# Antibody variants against a bacterial beta-hydroxyacyl-ACP dehydratase

The target was a bacterial beta-hydroxyacyl-ACP dehydratase: MSEVITDLIPQRAPFLFVDKIIERGDAKIVTSYNVTGEEEFFKGHFPGNPIMPGVILQEALFQTGACLMAKIGNSGLGVVTKVGNARFKNLVRPGDELVMEVELVENIGNAYYFKGKTRVSGKMAVAIEFTCAKIEE

The starting antibody Fv, with VH and VL each numbered sequentially, was: VH: EVTLKESGPALVKPTQTLTLTCTFSGFSSNNPFISVGWIRQPPGKALEWLANISMKGEKSYNPSLKNRLTISKDTSKNQVVLTMTNMDPVDTATYYCARGYLTYFDVWGQGTMVTVSS VL: DIQMTQSPSSLSASVGDRVTITCLASEDGFGSLAWYQQKPGKAPKLLIYAASKLASGVPSRFSGSGSGTDYTLTISSLQPEDFATYYCQQSDGGLFTFGGGTKVEIK

Predicted complex (target, then binder):
Amino acid sequence: MSEVITDLIPQRAPFLFVDKIIERGDAKIVTSYNVTGEEEFFKGHFPGNPIMPGVILQEALFQTGACLMAKIGNSGLGVVTKVGNARFKNLVRPGDELVMEVELVENIGNAYYFKGKTRVSGKMAVAIEFTCAKIEE
Amino acid sequence: EVTLKESGPALVKPTQTLTLTCTFSGFSSNNPFISVGWIRQPPGKALEWLANISMKGEKSYNPSLKNRLTISKDTSKNQVVLTMTNMDPVDTATYYCARGYLTYFDVWGQGTMVTVSS
Amino acid sequence: DIQMTQSPSSLSASVGDRVTITCLASEDGFGSLAWYQQKPGKAPKLLIYAASKLASGVPSRFSGSGSGTDYTLTISSLQPEDFATYYCQQSDGGLFTFGGGTKVEIK
């Protein structure tokens, strides 16, 4: 049975950048997203030269981390509290498939420390470190 | 206090299967971020990771040895078992079990020396 | 598969010296690098995790730094009990890789 992303996280189109879960462990998750070129941000980024914005590539990794957090524990909204060591190694363009891997590195209290990487056709596109905290809703 | 102790044969003949048991205490079997791993060290050489099993049963293996390794656990006995098939003299090493927490090994057993010879 | 290159393979130092050991990863490690100390006939002991965090009970003369592919273990003032072999270790996707080790010897 495929897991439905919208059952795990609250984000919806047009601000949803995870299509499906490919692999899931207790402390790791792999997801995918197909970059169609119809995404609204391509109108401005950049006219005649569509390149997926680095901030959106990071958001896709945050949403992947949220999918993992939905399985780790119950209750609370997961919010990003820190992003660090972001590295953008290759451009992402319409037609690319993002393969996103997020792995839990450490958990201290309600804070969750992740590393995330995105590959396109096996080549590294983005690598980041980010921290999430669960908060009461 | 967290402890781990390796047990198994000190001598194995070539082609035989090695079975090692790690008996542990002092940590819960219900935390998915905790694992037990096996690491070996040939005399005078570097550490080599072999396999991990999480307390929820998720397994991982060194890709170069995957076909020879099986890891399992019995949480009722606080034991993790490693088997390694088709032993060869190059597999002579000290074998350690260790507690893993996500990305590192924070508590190690004392190790057990396994010699593979005729 | 991340390959770990640790340098130097050995070094000689005197008590009080500042010692630096380098670990190079073939791919970006994302801060999931650990350092271990091993004395002859003993099991390894965790010193540093997450590249720079000191494990419980480890003296403050030990420090870790680095990001990406380049990581460093530093001993600010070498003590007699610090003569040992040191290993770095990376974790990625549930797989673990150790460096080749650095033996620190008495000069």

All structures and outcomes here were computed from models of the binding interface, not measured.

## 1. VL G29I and K53R

Incorporating VL G29I and K53R was predicted to boost affinity over the start. In CDR-L2, the lysine had only grazed target E106, whereas the arginine packed against target I108. Position 29 in CDR-L1 stayed marginal to target K115, although its neighbour VL F30 gained contact with target E129. Either mutation could have supplied the benefit, and both were carried forward.

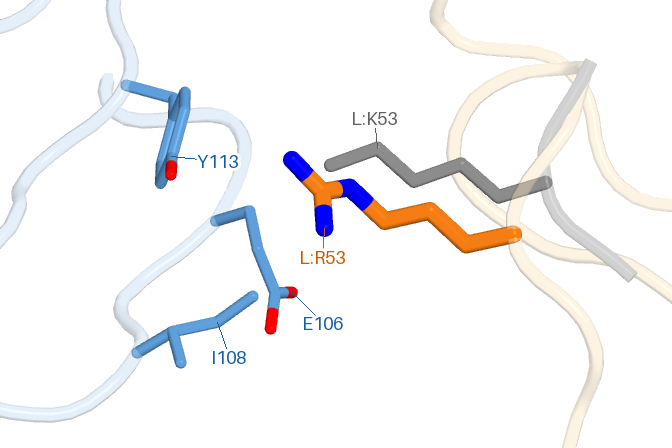
VL K53R near target E106, I108 and Y113, with the old side chain gray, the new one orange and target residues blue. Dashes in these pictures mark polar contacts in a single prediction; the text counts only contacts that most of the models share.

## 2. VH S54N and VL G93Y

Of the two, the best design so far and the variant with VH S54N and VL G93Y, the better predicted binder was the former, by far. VH S54 had hydrogen-bonded to target D26, and the backbone of VL G93 to target E103. The variant could not be placed reliably. A tyrosine may not have fitted where glycine approached so closely, but the two mutations were not tested separately.

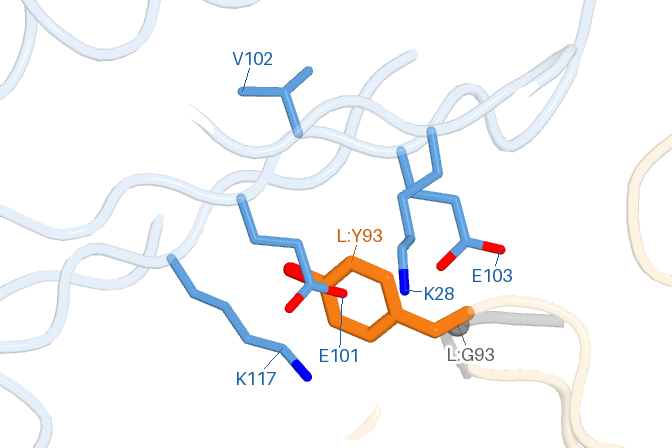
VL G93Y laid onto the earlier design's pose, near target K28, E101, E103 and K117.

## 3. VH T103R

VH T103R left predicted affinity greatly diminished versus the best design so far. This CDR-H3 threonine had rested against target V105. No dependable pose emerged with arginine, whose long, charged side chain plausibly suited that small hydrophobic contact poorly.

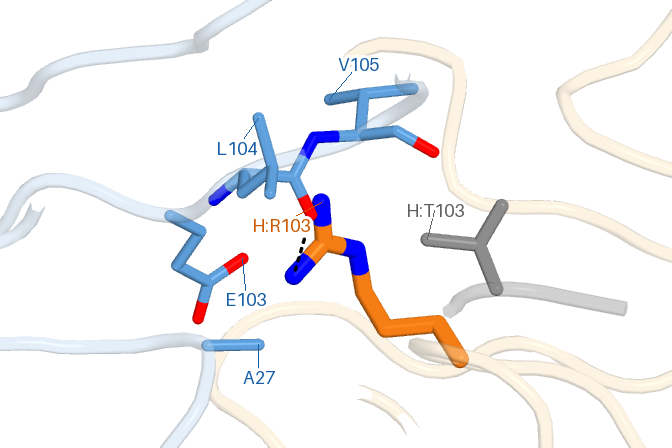
VH T103R near target A27, E103, L104 and V105.

## 4. VL S91W

For VL S91W, the computed call was far worse binding. The CDR-L3 serine had hydrogen-bonded to target K115 through its backbone. Tryptophan could in principle have kept that bond, so its large double ring may have displaced the loop, although the modelled complex was too uncertain to show this.

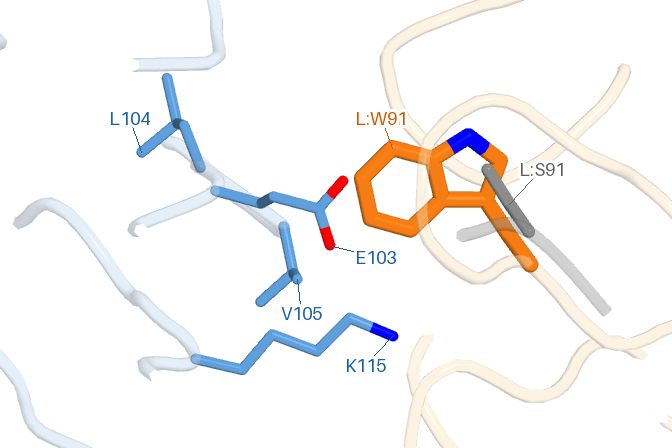
VL S91W near target E103, L104, V105 and K115.

## 5. VL F30Y and S32R

Scoring VL F30Y with S32R suggested much poorer binding to the target. In CDR-L1, F30 had lain against target K115, K117, A127 and E129, while S32 had hydrogen-bonded to target K115. The variant had no trustworthy pose. Arginine may have been repelled by the lysines, or the added hydroxyl may have crowded the strand surface.

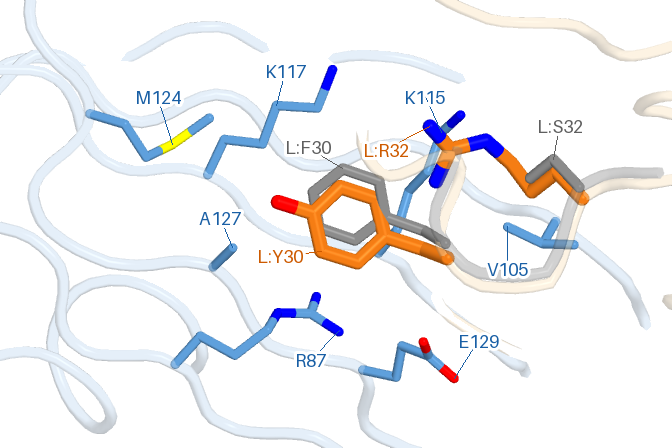
VL F30Y and S32R laid onto the earlier design's pose, near target K115, K117, A127 and E129.

## 6. VL S32Y

Adding VL S32Y to the binder was expected to make binding essentially no different. Tyrosine traded the serine's hydrogen bond to target K115 for packing on target V105. Elsewhere, VL E27 gained a salt bridge to target K117, and VL Y49 lost its packing against target E106. Gains and losses apparently cancelled, and the serine stayed.

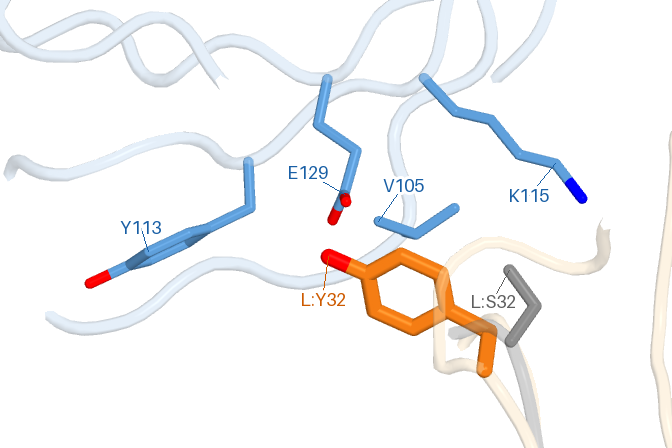
VL S32Y near target V105, Y113, K115 and E129.

## 7. VH L102Y

Incorporating VH L102Y was predicted to reduce affinity sharply. The CDR-H3 leucine had sat along the target strand at L104, V105 and E106. With tyrosine, the binder's position became uncertain, perhaps because a longer, flat ring could not reproduce the fit of a branched aliphatic side chain.

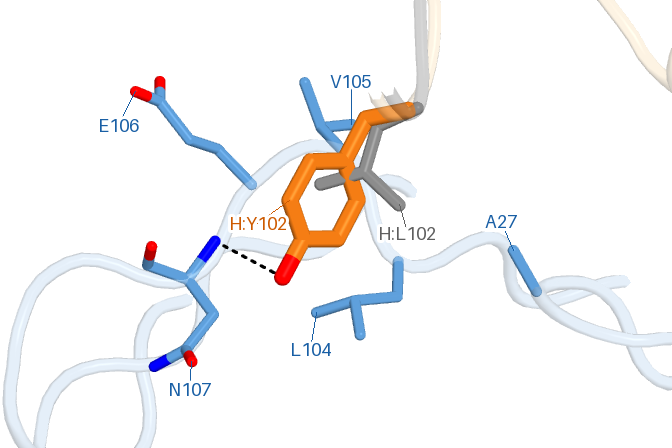
VH L102Y near target L104, V105, E106 and N107.

## 8. VL F30V

Between the best design so far and the VL F30V variant, the better predicted binder was the variant, by a wide margin. Valine kept the contacts with target K115, K117 and E129, and touched target I128 in place of A127. VL E27 gained a salt bridge to target K117, VL D28 packed against target K89, and VH F33 against target A27, while VH S54 lost its hydrogen bond to target D26. The smaller side chain probably let CDR-L1 settle better against the strands. The mutation was carried forward.

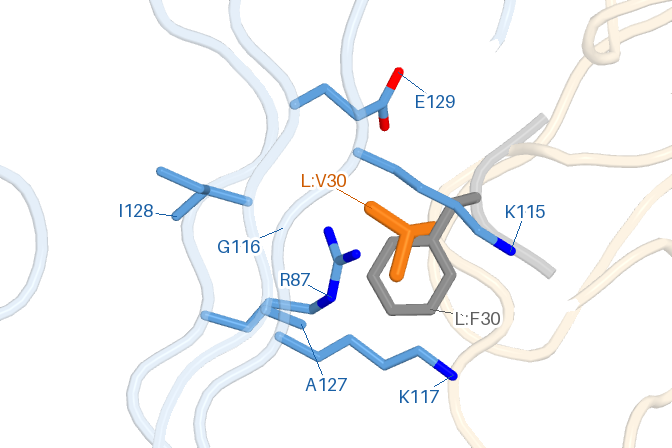
VL F30V near target K115, K117, A127, I128 and E129.

## 9. VH E58K

With VH E58K, predicted affinity stayed about level with the best design so far. The CDR-H2 glutamate had packed on target G25 and hydrogen-bonded to the backbone of target D26, close to that residue's negative charge. Lysine removed this repulsion but only brushed target G25. VL S67 gained contact with target N85, while VL E27 lost its bridge to target K117 and VL V30 its contact with target E129. The exchange seemed even, and the glutamate stayed.

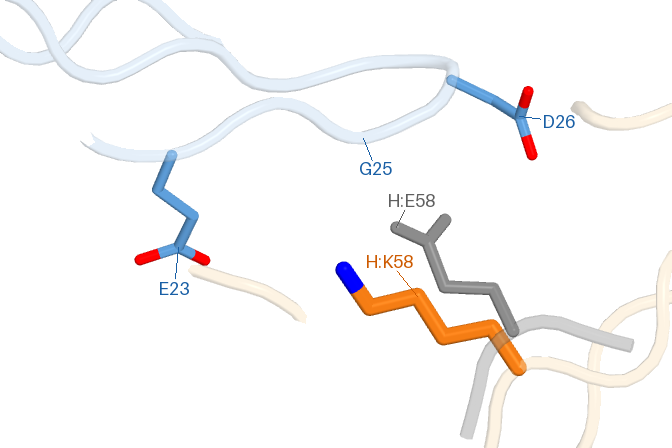
VH E58K near target E23, G25 and D26.

## 10. VH Y101H and Y104R, VL Y49K

For VH Y101H and Y104R with VL Y49K, the computed call was better binding. VH Y104 in CDR-H3 had scarcely reached target E106, but arginine formed a salt bridge with it and a hydrogen bond to the backbone of target V105. In the framework, VL K49 also formed a salt bridge with target E106, replacing the tyrosine's hydrogen bond and packing. VH H101 gave up a hydrogen bond to the backbone of target N107 and only skimmed target E106, while VH K56 gained packing on target D26.

Pairing the target glutamate with positive charges was the likeliest source of the gain, although no mutation was isolated. All three were carried forward.

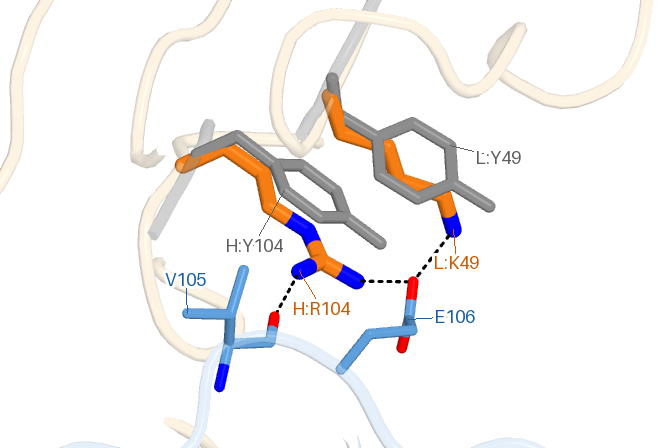
VH Y104R and VL Y49K near target V105 and E106.

## 11. VL I29Q and S32Y

Scoring VL I29Q with S32Y suggested much poorer binding. Glutamine, like isoleucine, hardly met target K115. Tyrosine kept the serine's packing on that lysine and added target V105 and E129. Contact with target M124 passed from VL D28 to VL E27, the VL D28 backbone bonded to target K117, and VL R53 bridged to target E106.

These added contacts did not explain the loss. VL S32Y had been neutral in variant 6, which cast suspicion on the glutamine, but the surrounding design had since changed.

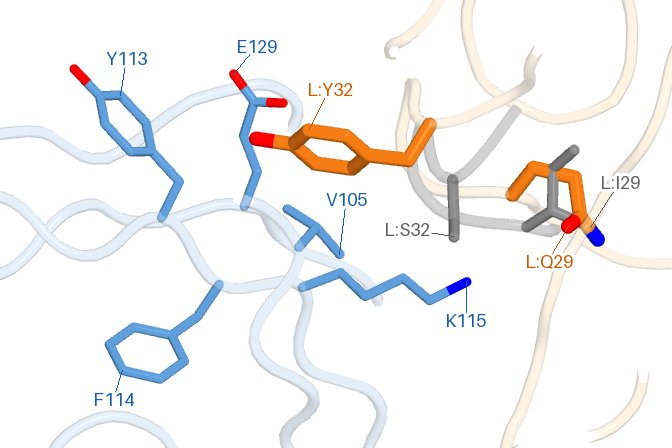
VL S32Y and I29Q near target V105, Y113, K115 and E129.

## 12. VH H101R and VL D92N

Adding VH H101R and VL D92N was expected to make binding weaker. VL D92 in CDR-L3 had formed salt bridges with target K115 and K117, despite lying near target E101 and E103. Asparagine offered only a hydrogen bond to target K117, and VH R101 found no stable partner where histidine had skimmed target E106. New hydrogen bonds joined the VL D28 backbone to target K117 and VL S32 to target K115. The lost salt bridges probably outweighed these gains, though the arginine may have contributed.

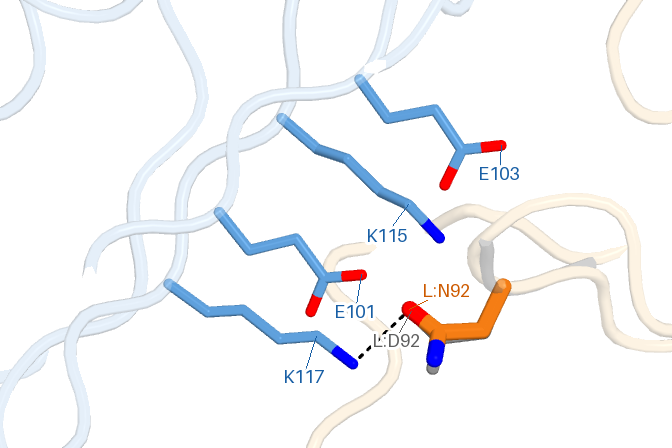
VL D92N near target E101, E103, K115 and K117.

## 13. VL E27W

Incorporating VL E27W was predicted to reduce affinity. The CDR-L1 glutamate had made a salt bridge with target R119, which tryptophan merely grazed, and VL V30 lost its packing on target K117. Charge appeared to matter more here than a large aromatic surface.

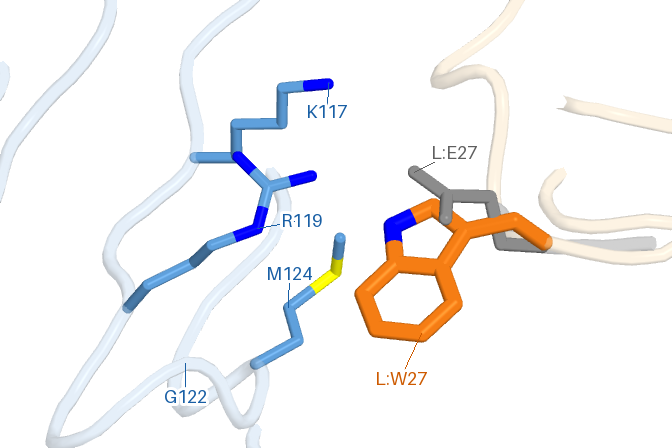
VL E27W near target K117, R119 and M124.

## 14. VL I29E

Of the best design so far and the VL I29E variant, the better predicted binder was the former. Glutamate turned a glancing contact with target K115 into a salt bridge. However, VL D28 lost its packing on target K89 and M124, and VL V30 on target K117, with only VL S32 gaining packing, on target V105. Isoleucine may have supported the loop's shape, a role worth more than the new charge pair.

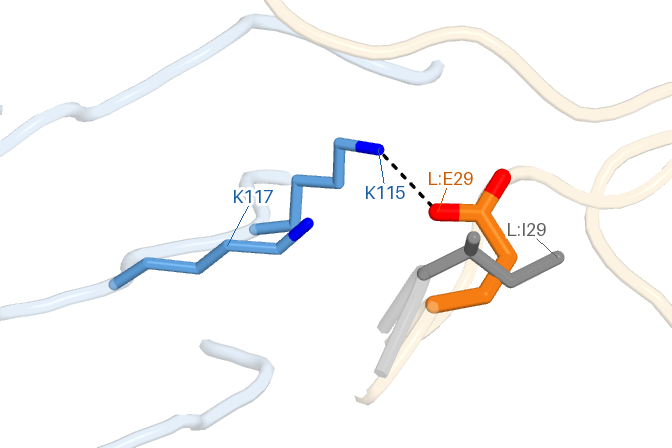
VL I29E near target K115 and K117.

## 15. VH T103I, VL I29V and S91Y

With VH T103I, VL I29V and VL S91Y, predicted affinity was roughly retained from the best design so far. Isoleucine packed on target V105 as threonine had, and VL position 29 remained at the fringe of target K115. VL Y91 kept the backbone bond to that lysine and added packing and a hydrogen bond with target E103, without a net benefit. Unlike tryptophan in variant 4, this ring was accommodated, at least in this combination. None of the mutations was kept.

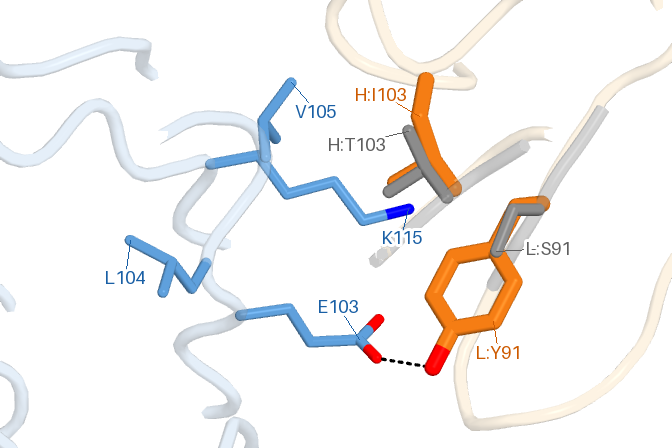
VL S91Y and VH T103I near target E103, L104, V105 and K115.

## 16. VH T103I, VL I29W and R53D

For VH T103I with VL I29W and R53D, the computed call was far worse binding. VH I103 again rested on target V105, and its tolerance in variant 15 pointed toward the VL mutations. VL R53 had by now been packing on target Y113, whereas aspartate held no lasting contact. VL W29 only brushed target R87, K115, K117 and M124. Beside it, VL D28 lost target M124 and VL V30 lost target K117, although VH S54 regained its bond to target D26. A distorted CDR-L1, the missing arginine or both could have been responsible.

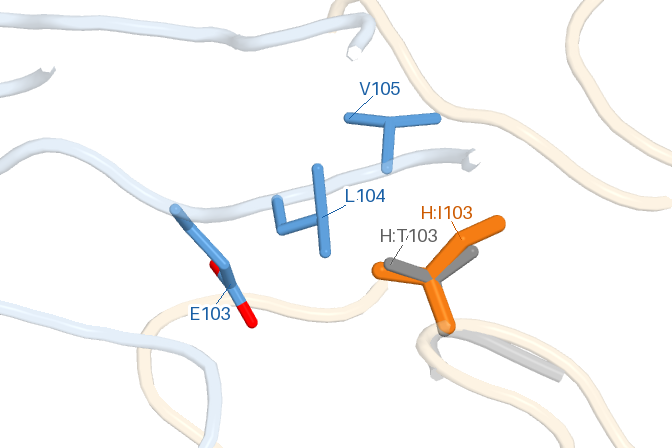
VH T103I near target E103, L104 and V105.

## What this target wanted from a binder

The best design overall was variant 10, predicted to bind far better than the start. It carried VH Y101H and Y104R with VL G29I, F30V, Y49K and K53R.

Its sequence was: VH: EVTLKESGPALVKPTQTLTLTCTFSGFSSNNPFISVGWIRQPPGKALEWLANISMKGEKSYNPSLKNRLTISKDTSKNQVVLTMTNMDPVDTATYYCARGHLTRFDVWGQGTMVTVSS VL: DIQMTQSPSSLSASVGDRVTITCLASEDIVGSLAWYQQKPGKAPKLLIKAASRLASGVPSRFSGSGSGTDYTLTISSLQPEDFATYYCQQSDGGLFTFGGGTKVEIK

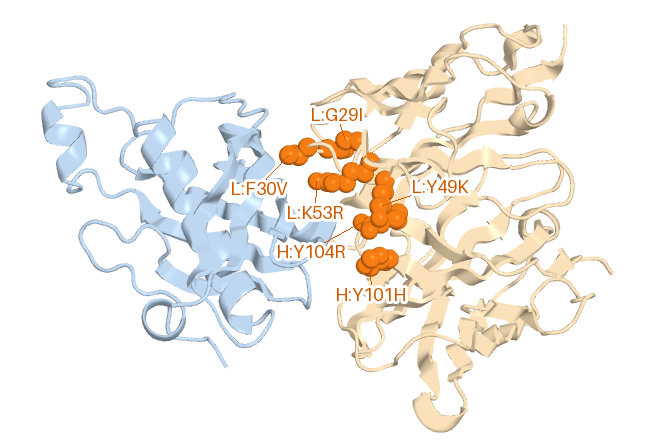
The whole final complex, with the target pale blue, the binder pale orange and side chains that differ from the start as orange spheres.

Along target L104 to E106, the predictions favored leucine at VH 102 and a compact, uncharged residue at VH 103, with VH F33 covering target A27, I72 and L104 nearby. Against target K115, K117 and I128, they strongly preferred valine to phenylalanine at VL 30, the only gain traced to a single mutation.

They also favored matched charges: positive VH R104 and VL K49 around target E106, and acidic residues facing the basic patch. There, VL E27 paired with target R119, VL D28 with target R87 and K89, and VL D92 with target K115 and K117. The best-ranked designs had an aliphatic residue at VL 29, arginine at VL 53 and glycine at VL 93, although that evidence came mostly from combined mutations.

The predictions argued against tyrosine at VH 102, arginine at VH 103, tryptophan at VL 27 or 91, and glutamate at VL 29. Extra contacts alone did not ensure a gain, and side chains that fitted without disturbing their neighbours generally seemed the safer choice.